The starting design is a 67-residue minibinder directed at a bacterial FMN-binding protein, and it meets the target with its first two helices and the loop between them. All structures and outcomes described here are predicted by a model, and none is measured in an experiment.

Target sequence: MLDKKLLEVLTSPPDAAVAIVTQGKDGPHVVNSWNSYAQITEDDKILFPAGRMNETEQNIRANNRVKMTICNREVQGISYKGTGFLVIGTAEFAAKGPDYDTVKAKFPWARAALAIKVESAEQTL

Starting design: MTEAEKIRRFIREHQGDLNAALGGLDPSEAFDPDDVDPDEDQLRELISWFRRQKGWTDAQVEAYWAQ

The predicted pose of the binder on its target:
């Protein structure tokens, strides 16, 4: 079951960039998405629509470990308003199946779902 | 104007907004209307979605592609 504060950060306005980091051949590769694009599955995955993400896909095929960061300035943190998370997990790039169908329904331009299975989530402020 | 010409013009005129909508901080993931062999079906869907986010109705989107 995902951390309730993480869910609050991912599902609350305002929109904020999500940074998604994969391991490339020449070091880390970073792409963005938006927290408003995130969808949470019943089996506790975080889905993002992939429009391009070609190198991200190649990296995940070689090493499926990903790191993700997200902050929300309006969600109450440990001491102050504003909080964020470092999420570590494993990712799959789904071009068919239920995760793909979920993403495609909301984002018709998506070529795949980037599905992140959360292994750890650490609140960072 | 053909569908392909509409797509390339839209990318040229709105490249920054389109790349931001996809979260494209990495230039290798960005659309470039001159250097890209685009998936026209995907881009038609992206442009249509983008227009709807700006308040266009389904009828307006349909009319745009029919011109």
């Amino acid at each position: 079951m995902l951390d309730k504060k993480l869910l609050e950060v991912l599902t609350s306005p305002p929109d904020a960039a999500v940074a998604i980091v994969t391991q490339g051949k020449d070091g880390p590769h970073v792409v963005n998405s938006w927290n408003s694009y995130a969808q949470i599955t019943e089996d506790d995955k975080i889905l993002f629509p992939a429009g391009r993400m070609n190198e991200t896909e190649q990296n995940i095929r070689a090493n499926n470990r990903v790191k993700m960061t997200i902050c929300n300035r309006e969600v109450q943190g440990i001491s102050y308003k504003g909080t964020g998370f470092l999420v570590i997990g494993t990712a799959e790039f789904a071009a068919k199946g239920p995760d793909y169908d979920t993403v495609k329904a909301k984002f018709p331009w998506a070529r795949a779902a980037l599905a992140i299975k959360v292994e750890s989530a650490e609140q960072t402020l | 104007m053909t569908e392909a010409e509409k797509i390339r013009r839209f990318i040229r005129e709105h490249q920054g907004d389109l790349n931001a909508a996809l979260g494209g901080l990495d230039p290798s993931e960005a659309f470039d209307p001159d250097d890209v062999d685009p998936d026209e079906d995907q881009l038609r869907e992206l442009i249509s979605w983008f227009r709807r986010q700006k308040g266009w109705t389904d009828a307006q989107v349909e009319a745009y592609w029919a011109q």

In binder helix 1, the backbones of A20 and A21 hydrogen-bond to target W34 and Y37, respectively, and L22 rests against target W109. In the binder's loop, G23 and L25 meet target N32, D26 hydrogen-bonds to target H29, F31 lies against target R52, and E29 forms hydrogen bonds along target R52 to E55. From binder helix 2, Q42 bonds to the backbone of target G51 and W109, while E45, L46 and W49 gather around that same tryptophan.

Each step is compared with the baseline, the best design up to that point.

## Step 1: Q60->E

Q60->E, in binder helix 3, is predicted to diminish binding. Neither side chain keeps in contact with the target. Binder Q42 loses its hydrogen bond to target G51, but the contacts do not show how the new charge would cause that. The starting design remains the baseline.

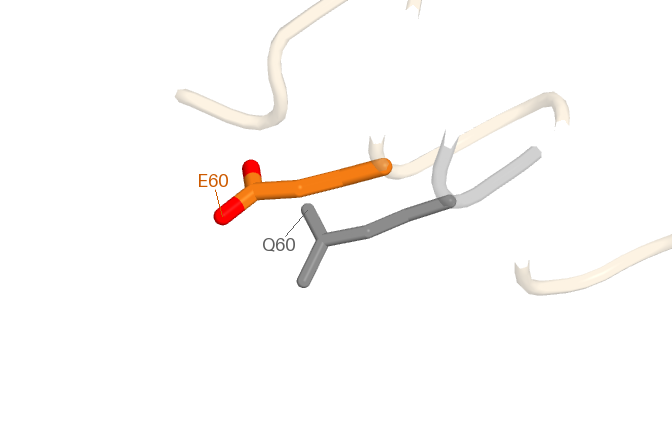
Q60->E, with no target residue near enough to draw; close-ups show the old side chain in gray, the new in orange and target residues in blue. In every panel, a dashed line is a polar contact in that particular model; a bond that most other predictions lack is treated as absent in the text.

## Step 2: K6->A

Predicted binding diminishes with K6->A in helix 1, so K6 stays. The lysine has no lasting contact with the target, yet the variant cannot be placed reliably. The interface offers no explanation.

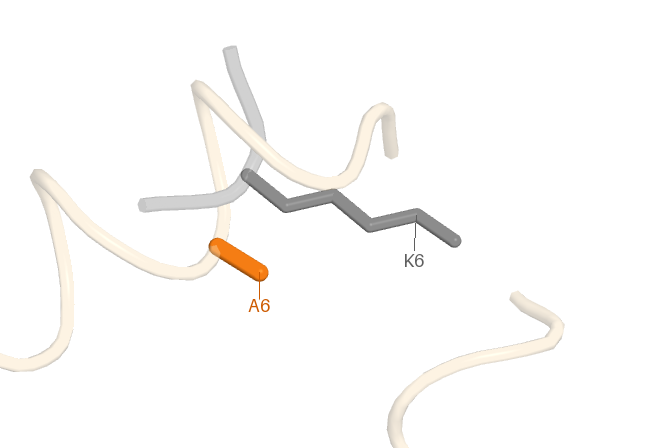
K6->A, with no target residue close enough to show.

## Step 3: L22->R

L22->R, also in helix 1, is expected to diminish binding and is dropped. Leucine lies against target W109, whereas arginine leaves the binder's position uncertain. A charged group is probably a poor substitute for hydrocarbon beside this aromatic ring, especially with the positive target R52 nearby.

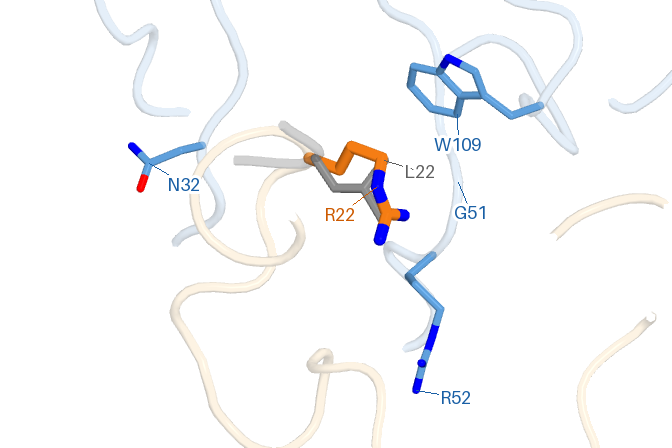
L22->R with target N32, G51, R52 and W109.

## Step 4: L22->M, D41->E, E45->A

Together, L22->M, D41->E and E45->A are predicted to boost binding, and all three enter the baseline. Binder M22 keeps the contact with target W109 and also reaches G51. In helix 2, A45 meets target P108 and W109 as glutamate does, position 41 stays off the interface, and Q42 now leans on target W109. Flexible, nonpolar methionine may fit the site better, but the credit belongs to the set.

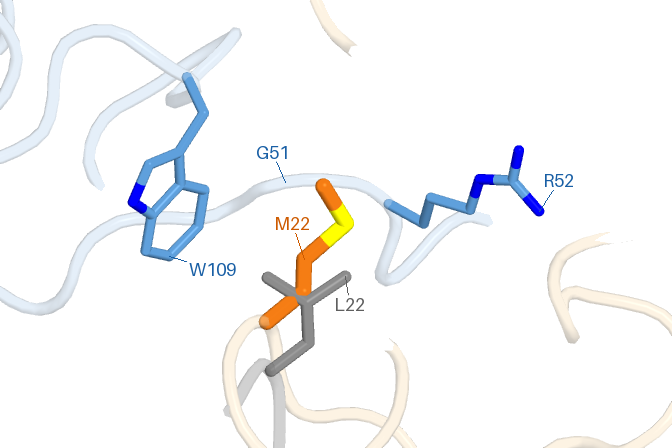
L22->M with target G51, R52 and W109.

## Step 5: L46->T

L46->T in helix 2 sharply diminishes predicted binding, and the baseline stands. Leucine sits against target W109, but threonine only grazes it, and binder Q42 stops leaning on it too. The shorter, more polar side chain probably leaves the ring poorly covered.

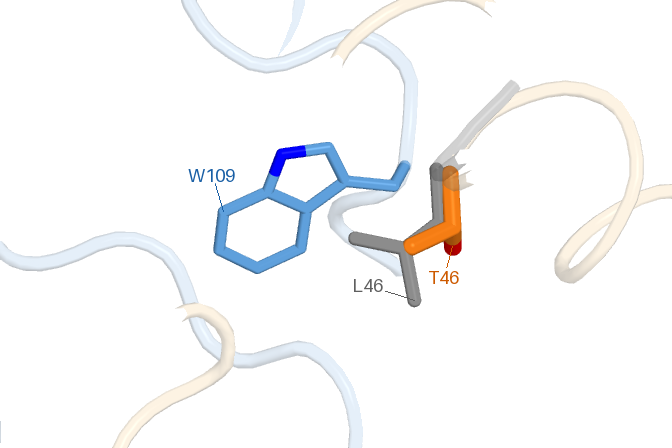
L46->T beside target W109.

## Step 6: A20->V, D26->N, L46->H

The combination of A20->V, D26->N and L46->H is predicted to diminish binding greatly and is discarded. Binder V20 keeps its backbone bond to target W34 and adds packing there. Binder D26, now near the like charge of target E55, gives way to a neutral amide bonded to the backbone of target V30.

Binder H46 still meets target W109, while E29 loses packing against target R52 and N54. Histidine may be too polar for the leucine's site, though its effect is not isolated.

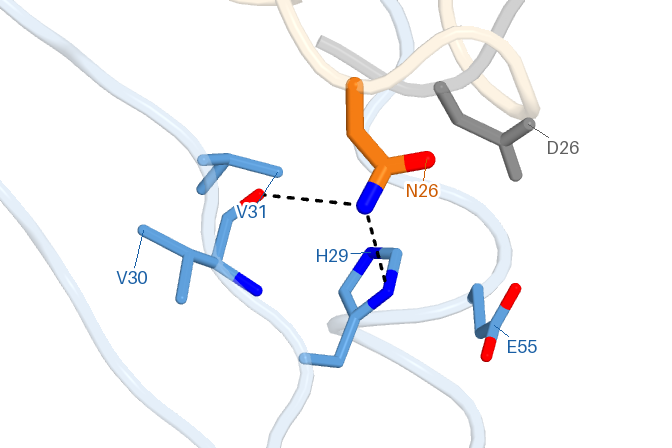
D26->N with target H29, V30, V31 and E55.

## Step 7: G24->W, W49->Q

With G24->W and W49->Q, modelled binding is greatly diminished, and neither is kept. In the baseline, binder G24 brushes target V31 and N32, and W49 spans target Y37, F107, P108 and W109. The variant has no dependable placement. Glutamine cannot supply a broad aromatic face, and tryptophan may crowd the loop, so either could be responsible.

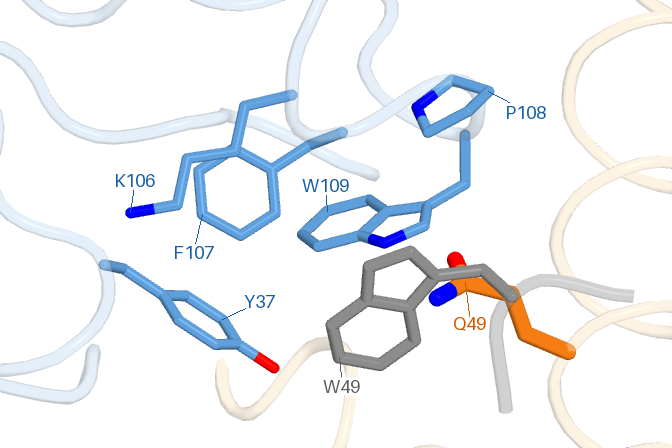
W49->Q with target Y37, K106, F107, P108 and W109.

## Step 8: E29->K

The loop replacement E29->K is predicted to diminish binding severely, so E29 stays. The glutamate hydrogen-bonds to the backbone of target M53, N54 and E55, where a helix begins, and to the N54 side chain. With lysine, no clear binding arrangement emerges. Backbone NH groups at the start of a helix favor a negative hydrogen-bond acceptor, a role lysine cannot fill, which likely explains the loss.

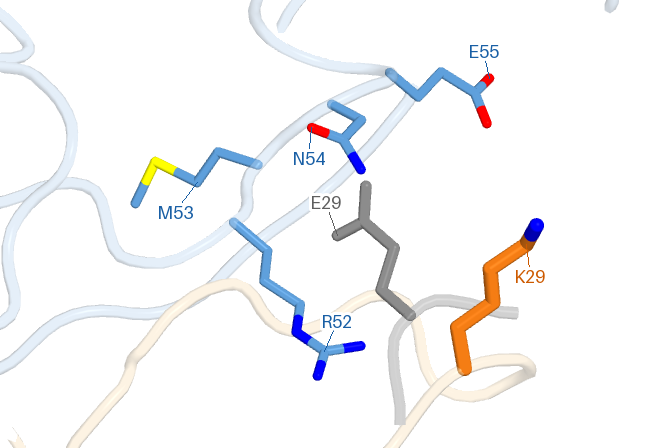
E29->K with target R52, M53, N54 and E55.

## Step 9: D26->P, E29->R

Pairing D26->P with E29->R greatly diminishes computed binding, and the baseline holds. The like charge near target E55 is gone, but so is the glutamate that engages target R52 to E55, and the binder cannot be positioned with confidence. Arginine plausibly shares lysine's problem, and proline may also distort the loop.

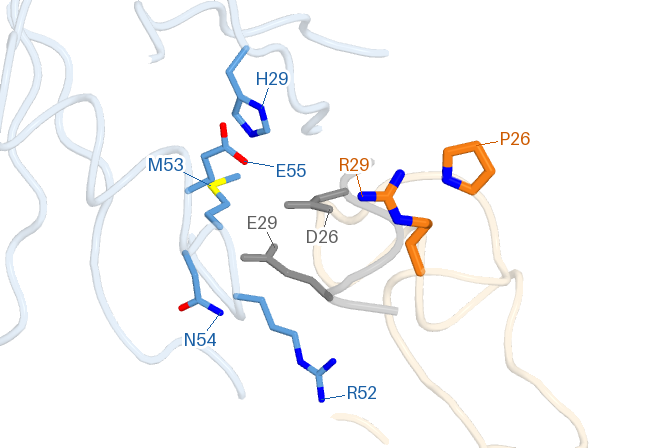
E29->R and D26->P, laid onto the earlier design's pose, with target H29 and R52 to E55.

## Step 10: N19->Q, K54->R

N19->Q in helix 1 and K54->R in helix 2 are predicted to boost binding, and both are carried forward. Neither binder position holds a contact with the target, before or after. Glutamine generally suits helices better than asparagine, so an effect on the binder's own fold is possible, but the contacts leave the gain unexplained.

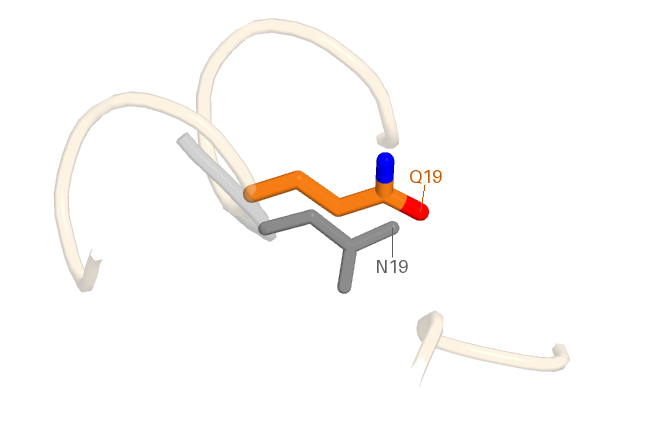
N19->Q, with no target residue within drawing distance.

## Step 11: M22->F, E29->D, A45->D

Expected binding diminishes steeply under M22->F, E29->D and A45->D, and none is adopted. Binder F22 retains contact with target G51, R52 and W109, and D45 with target P108 and W109. Binder D29, however, bonds to the backbone of target M53 and loses glutamate's bonds to N54, while G24 loses a backbone bond to target N32. Aspartate has the same charge but is one carbon shorter, so reach may matter.

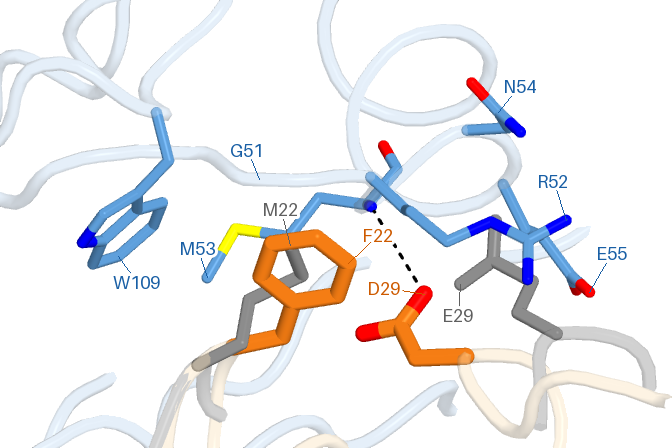
E29->D and M22->F with target G51 to E55 and W109.

## Step 12: A45->D, L46->F

A45->D with L46->F leaves predicted binding about the same, and the baseline is retained. Binder D45 still meets target P108 and W109, and F46 covers target W109. Binder M22 trades packing against target R52 for a backbone bond, and A21 loses its bond to target Y37. Unless the replacements offset each other, position 46 seems to accept another large hydrophobe, and D45 is unlikely to be the main cause of the loss in step 11.

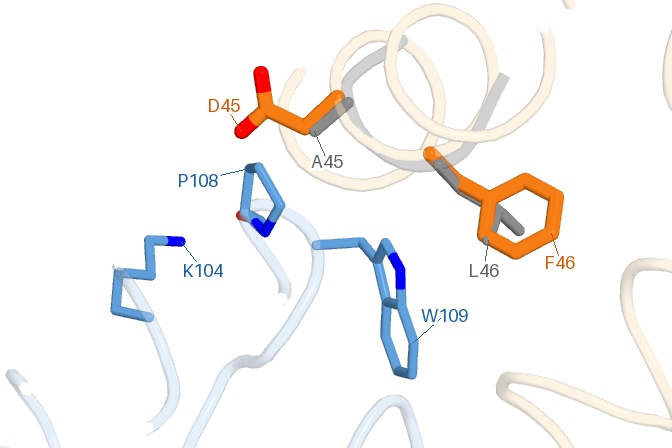
A45->D and L46->F with target K104, P108 and W109.

## Step 13: Q42->M

Q42->M in helix 2 is predicted to diminish binding greatly and is set aside. Methionine still touches target W109 but lacks glutamine's hydrogen bonds to the backbone of G51 and W109. Binder E29 also loses a bond to target N54, and A45 its contact with target P108. A new salt bridge from binder D39 to target R52 apparently cannot compensate, suggesting that the amide helps hold the interface in register.

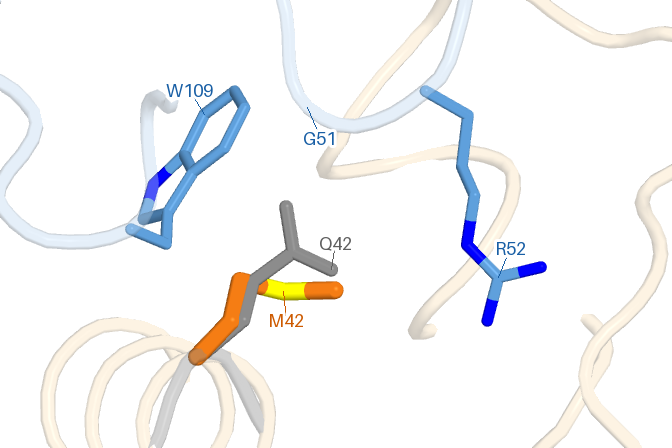
Q42->M with target G51, R52 and W109.

## Step 14: G23->Y, W49->Y

Making G23->Y and W49->Y together strongly diminishes modelled binding, so the baseline stays. Where binder G23 only skims target N32, Y23 settles against target R52. Binder Y49 keeps target F107 and W109 but loses Y37, P108 and a bond to the K106 backbone. Tyrosine may be too small for this patch, although losing the flexible loop glycine could also contribute.

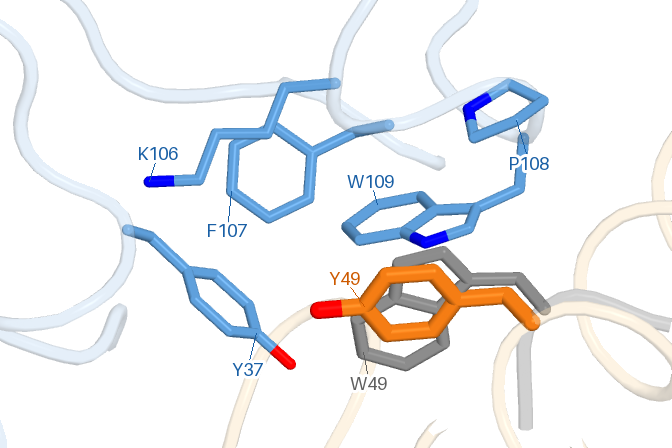
W49->Y with target Y37 and K106 to W109.

## Step 15: E40->L

E40->L in helix 2 is predicted to boost binding and joins the baseline. Neither residue engages the target consistently, so direct contacts do not explain the gain. Leucine might steady the helix or ease repulsion in this acidic stretch of the binder.

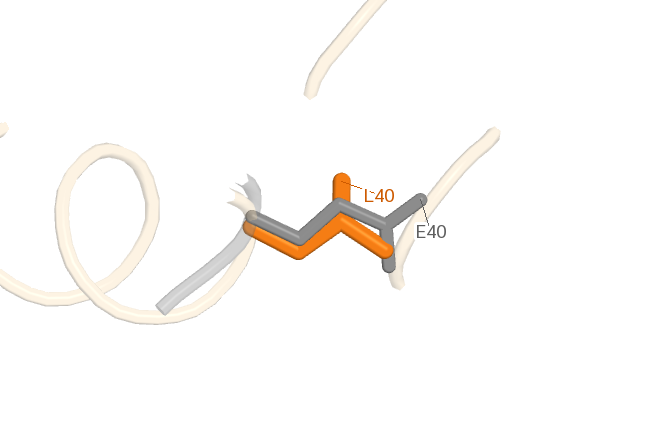
E40->L, with no target residue near enough to appear.

## Step 16: D26->S, E29->D, L46->P

D26->S, E29->D and L46->P diminish predicted binding by a wide margin and are dropped. The baseline holds target R52 and N54 through E29, and target W109 through L46, but the variant's placement is too uncertain to read contacts from. Proline probably disrupts helix 2, and the shorter acid may add to the damage.

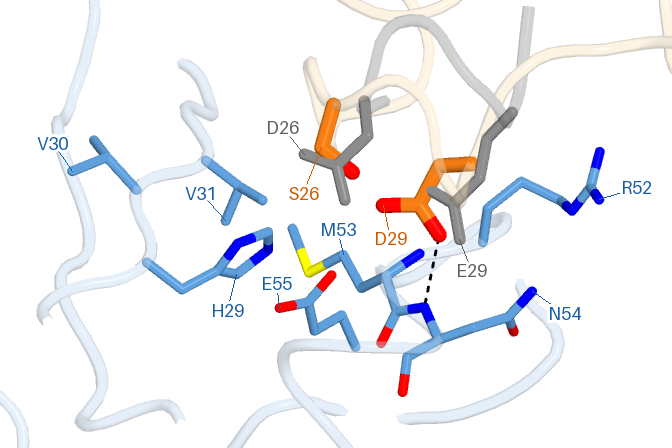
E29->D and D26->S with target H29 to V31 and R52 to E55.

## Step 17: Q42->M

On the baseline that now carries L40, Q42->M is again expected to diminish binding greatly, and Q42 stays. Methionine touches target G51 this time, and binder G24 and E29 lose contacts with target N32 and R52, respectively. These secondary changes differ from step 13, but glutamine's bonds to the target backbone vanish both times, making that the likelier cause.

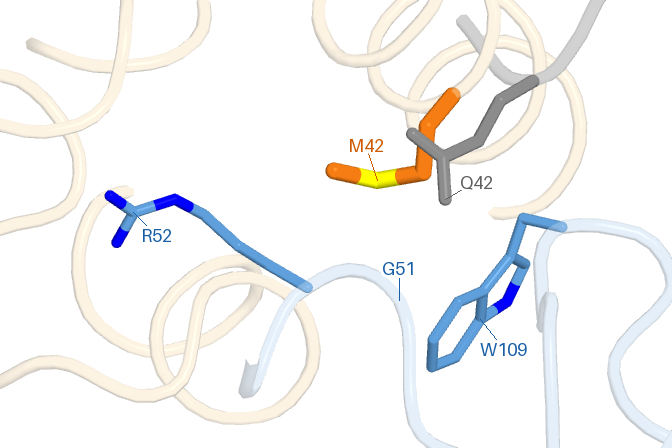
Q42->M beside target G51, R52 and W109.

## Step 18: M22->R, Q42->F

Computed binding is heavily diminished by M22->R with Q42->F, and neither goes forward. Both baseline residues contact target G51 and W109, whereas the variant finds no trustworthy fit. This is consistent with earlier steps, since it puts a charge at binder position 22 and removes the amide at 42.

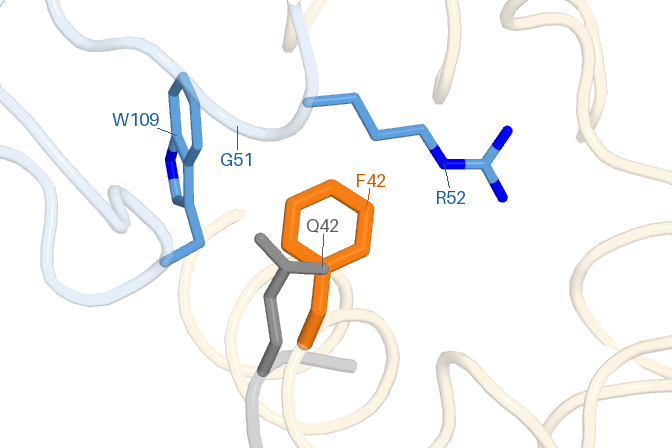
Q42->F with target G51, R52 and W109.

## Step 19: M22->Q, E29->D, Q42->M

M22->Q, E29->D and Q42->M are predicted to diminish binding sharply, leaving the baseline in place. Binder Q22 gains a bond to the backbone of target R52, and D29 bonds to the backbone of target M53 and N54 but misses the N54 side chain. Binder M42 touches target G51 and R52 without hydrogen bonding. The backbone link to target N32 shifts from binder G24 to G23, and A45 leaves target P108. Losing Q42 could suffice to explain the result.

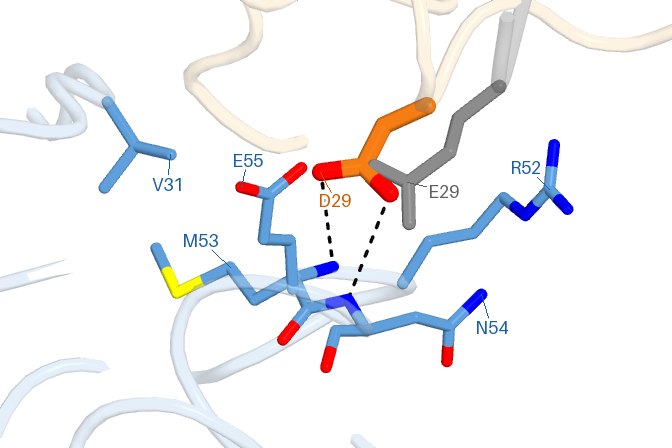
E29->D with target V31 and R52 to E55.

## The resulting design

The best design is the baseline from step 15, carrying N19->Q, L22->M, E40->L, D41->E, E45->A and K54->R. Together these are predicted to boost binding greatly over the start, and the interface is modelled with confidence.

Final design: MTEAEKIRRFIREHQGDLQAAMGGLDPSEAFDPDDVDPDLEQLRALISWFRRQRGWTDAQVEAYWAQ

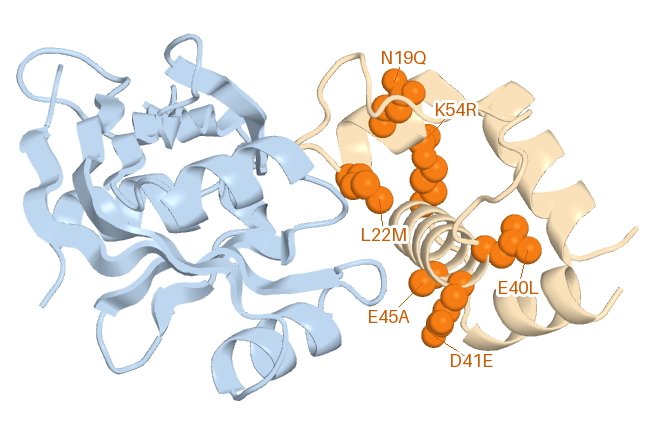
The final complex, with the target pale blue, the binder pale orange and side chains that differ from the start as orange spheres.

## What this target wants

The predictions favor hydrophobic cover around target W109: methionine at binder position 22, leucine or perhaps phenylalanine at 46, and tryptophan at 49, which extends across target Y37, F107 and P108. Binder position 45 appears more tolerant.

They also favor polar side chains that reach the target's backbone, namely glutamine at 42 for target G51 and W109, and glutamate at 29 for the helix start at target N54. The binder's own backbone at A20, A21 and G24 adds bonds to target W34, Y37 and N32. Positions outside the interface, such as 40, can improve predicted binding too.

The clearest things to avoid are a positive charge at binder position 22 or 29, a small polar residue at 46, and loss of the amide at 42. Aspartate at 29, histidine or proline at 46, smaller residues at 49 and bulky replacements for the loop glycines also look unfavorable in the predictions, though each appears only alongside other replacements.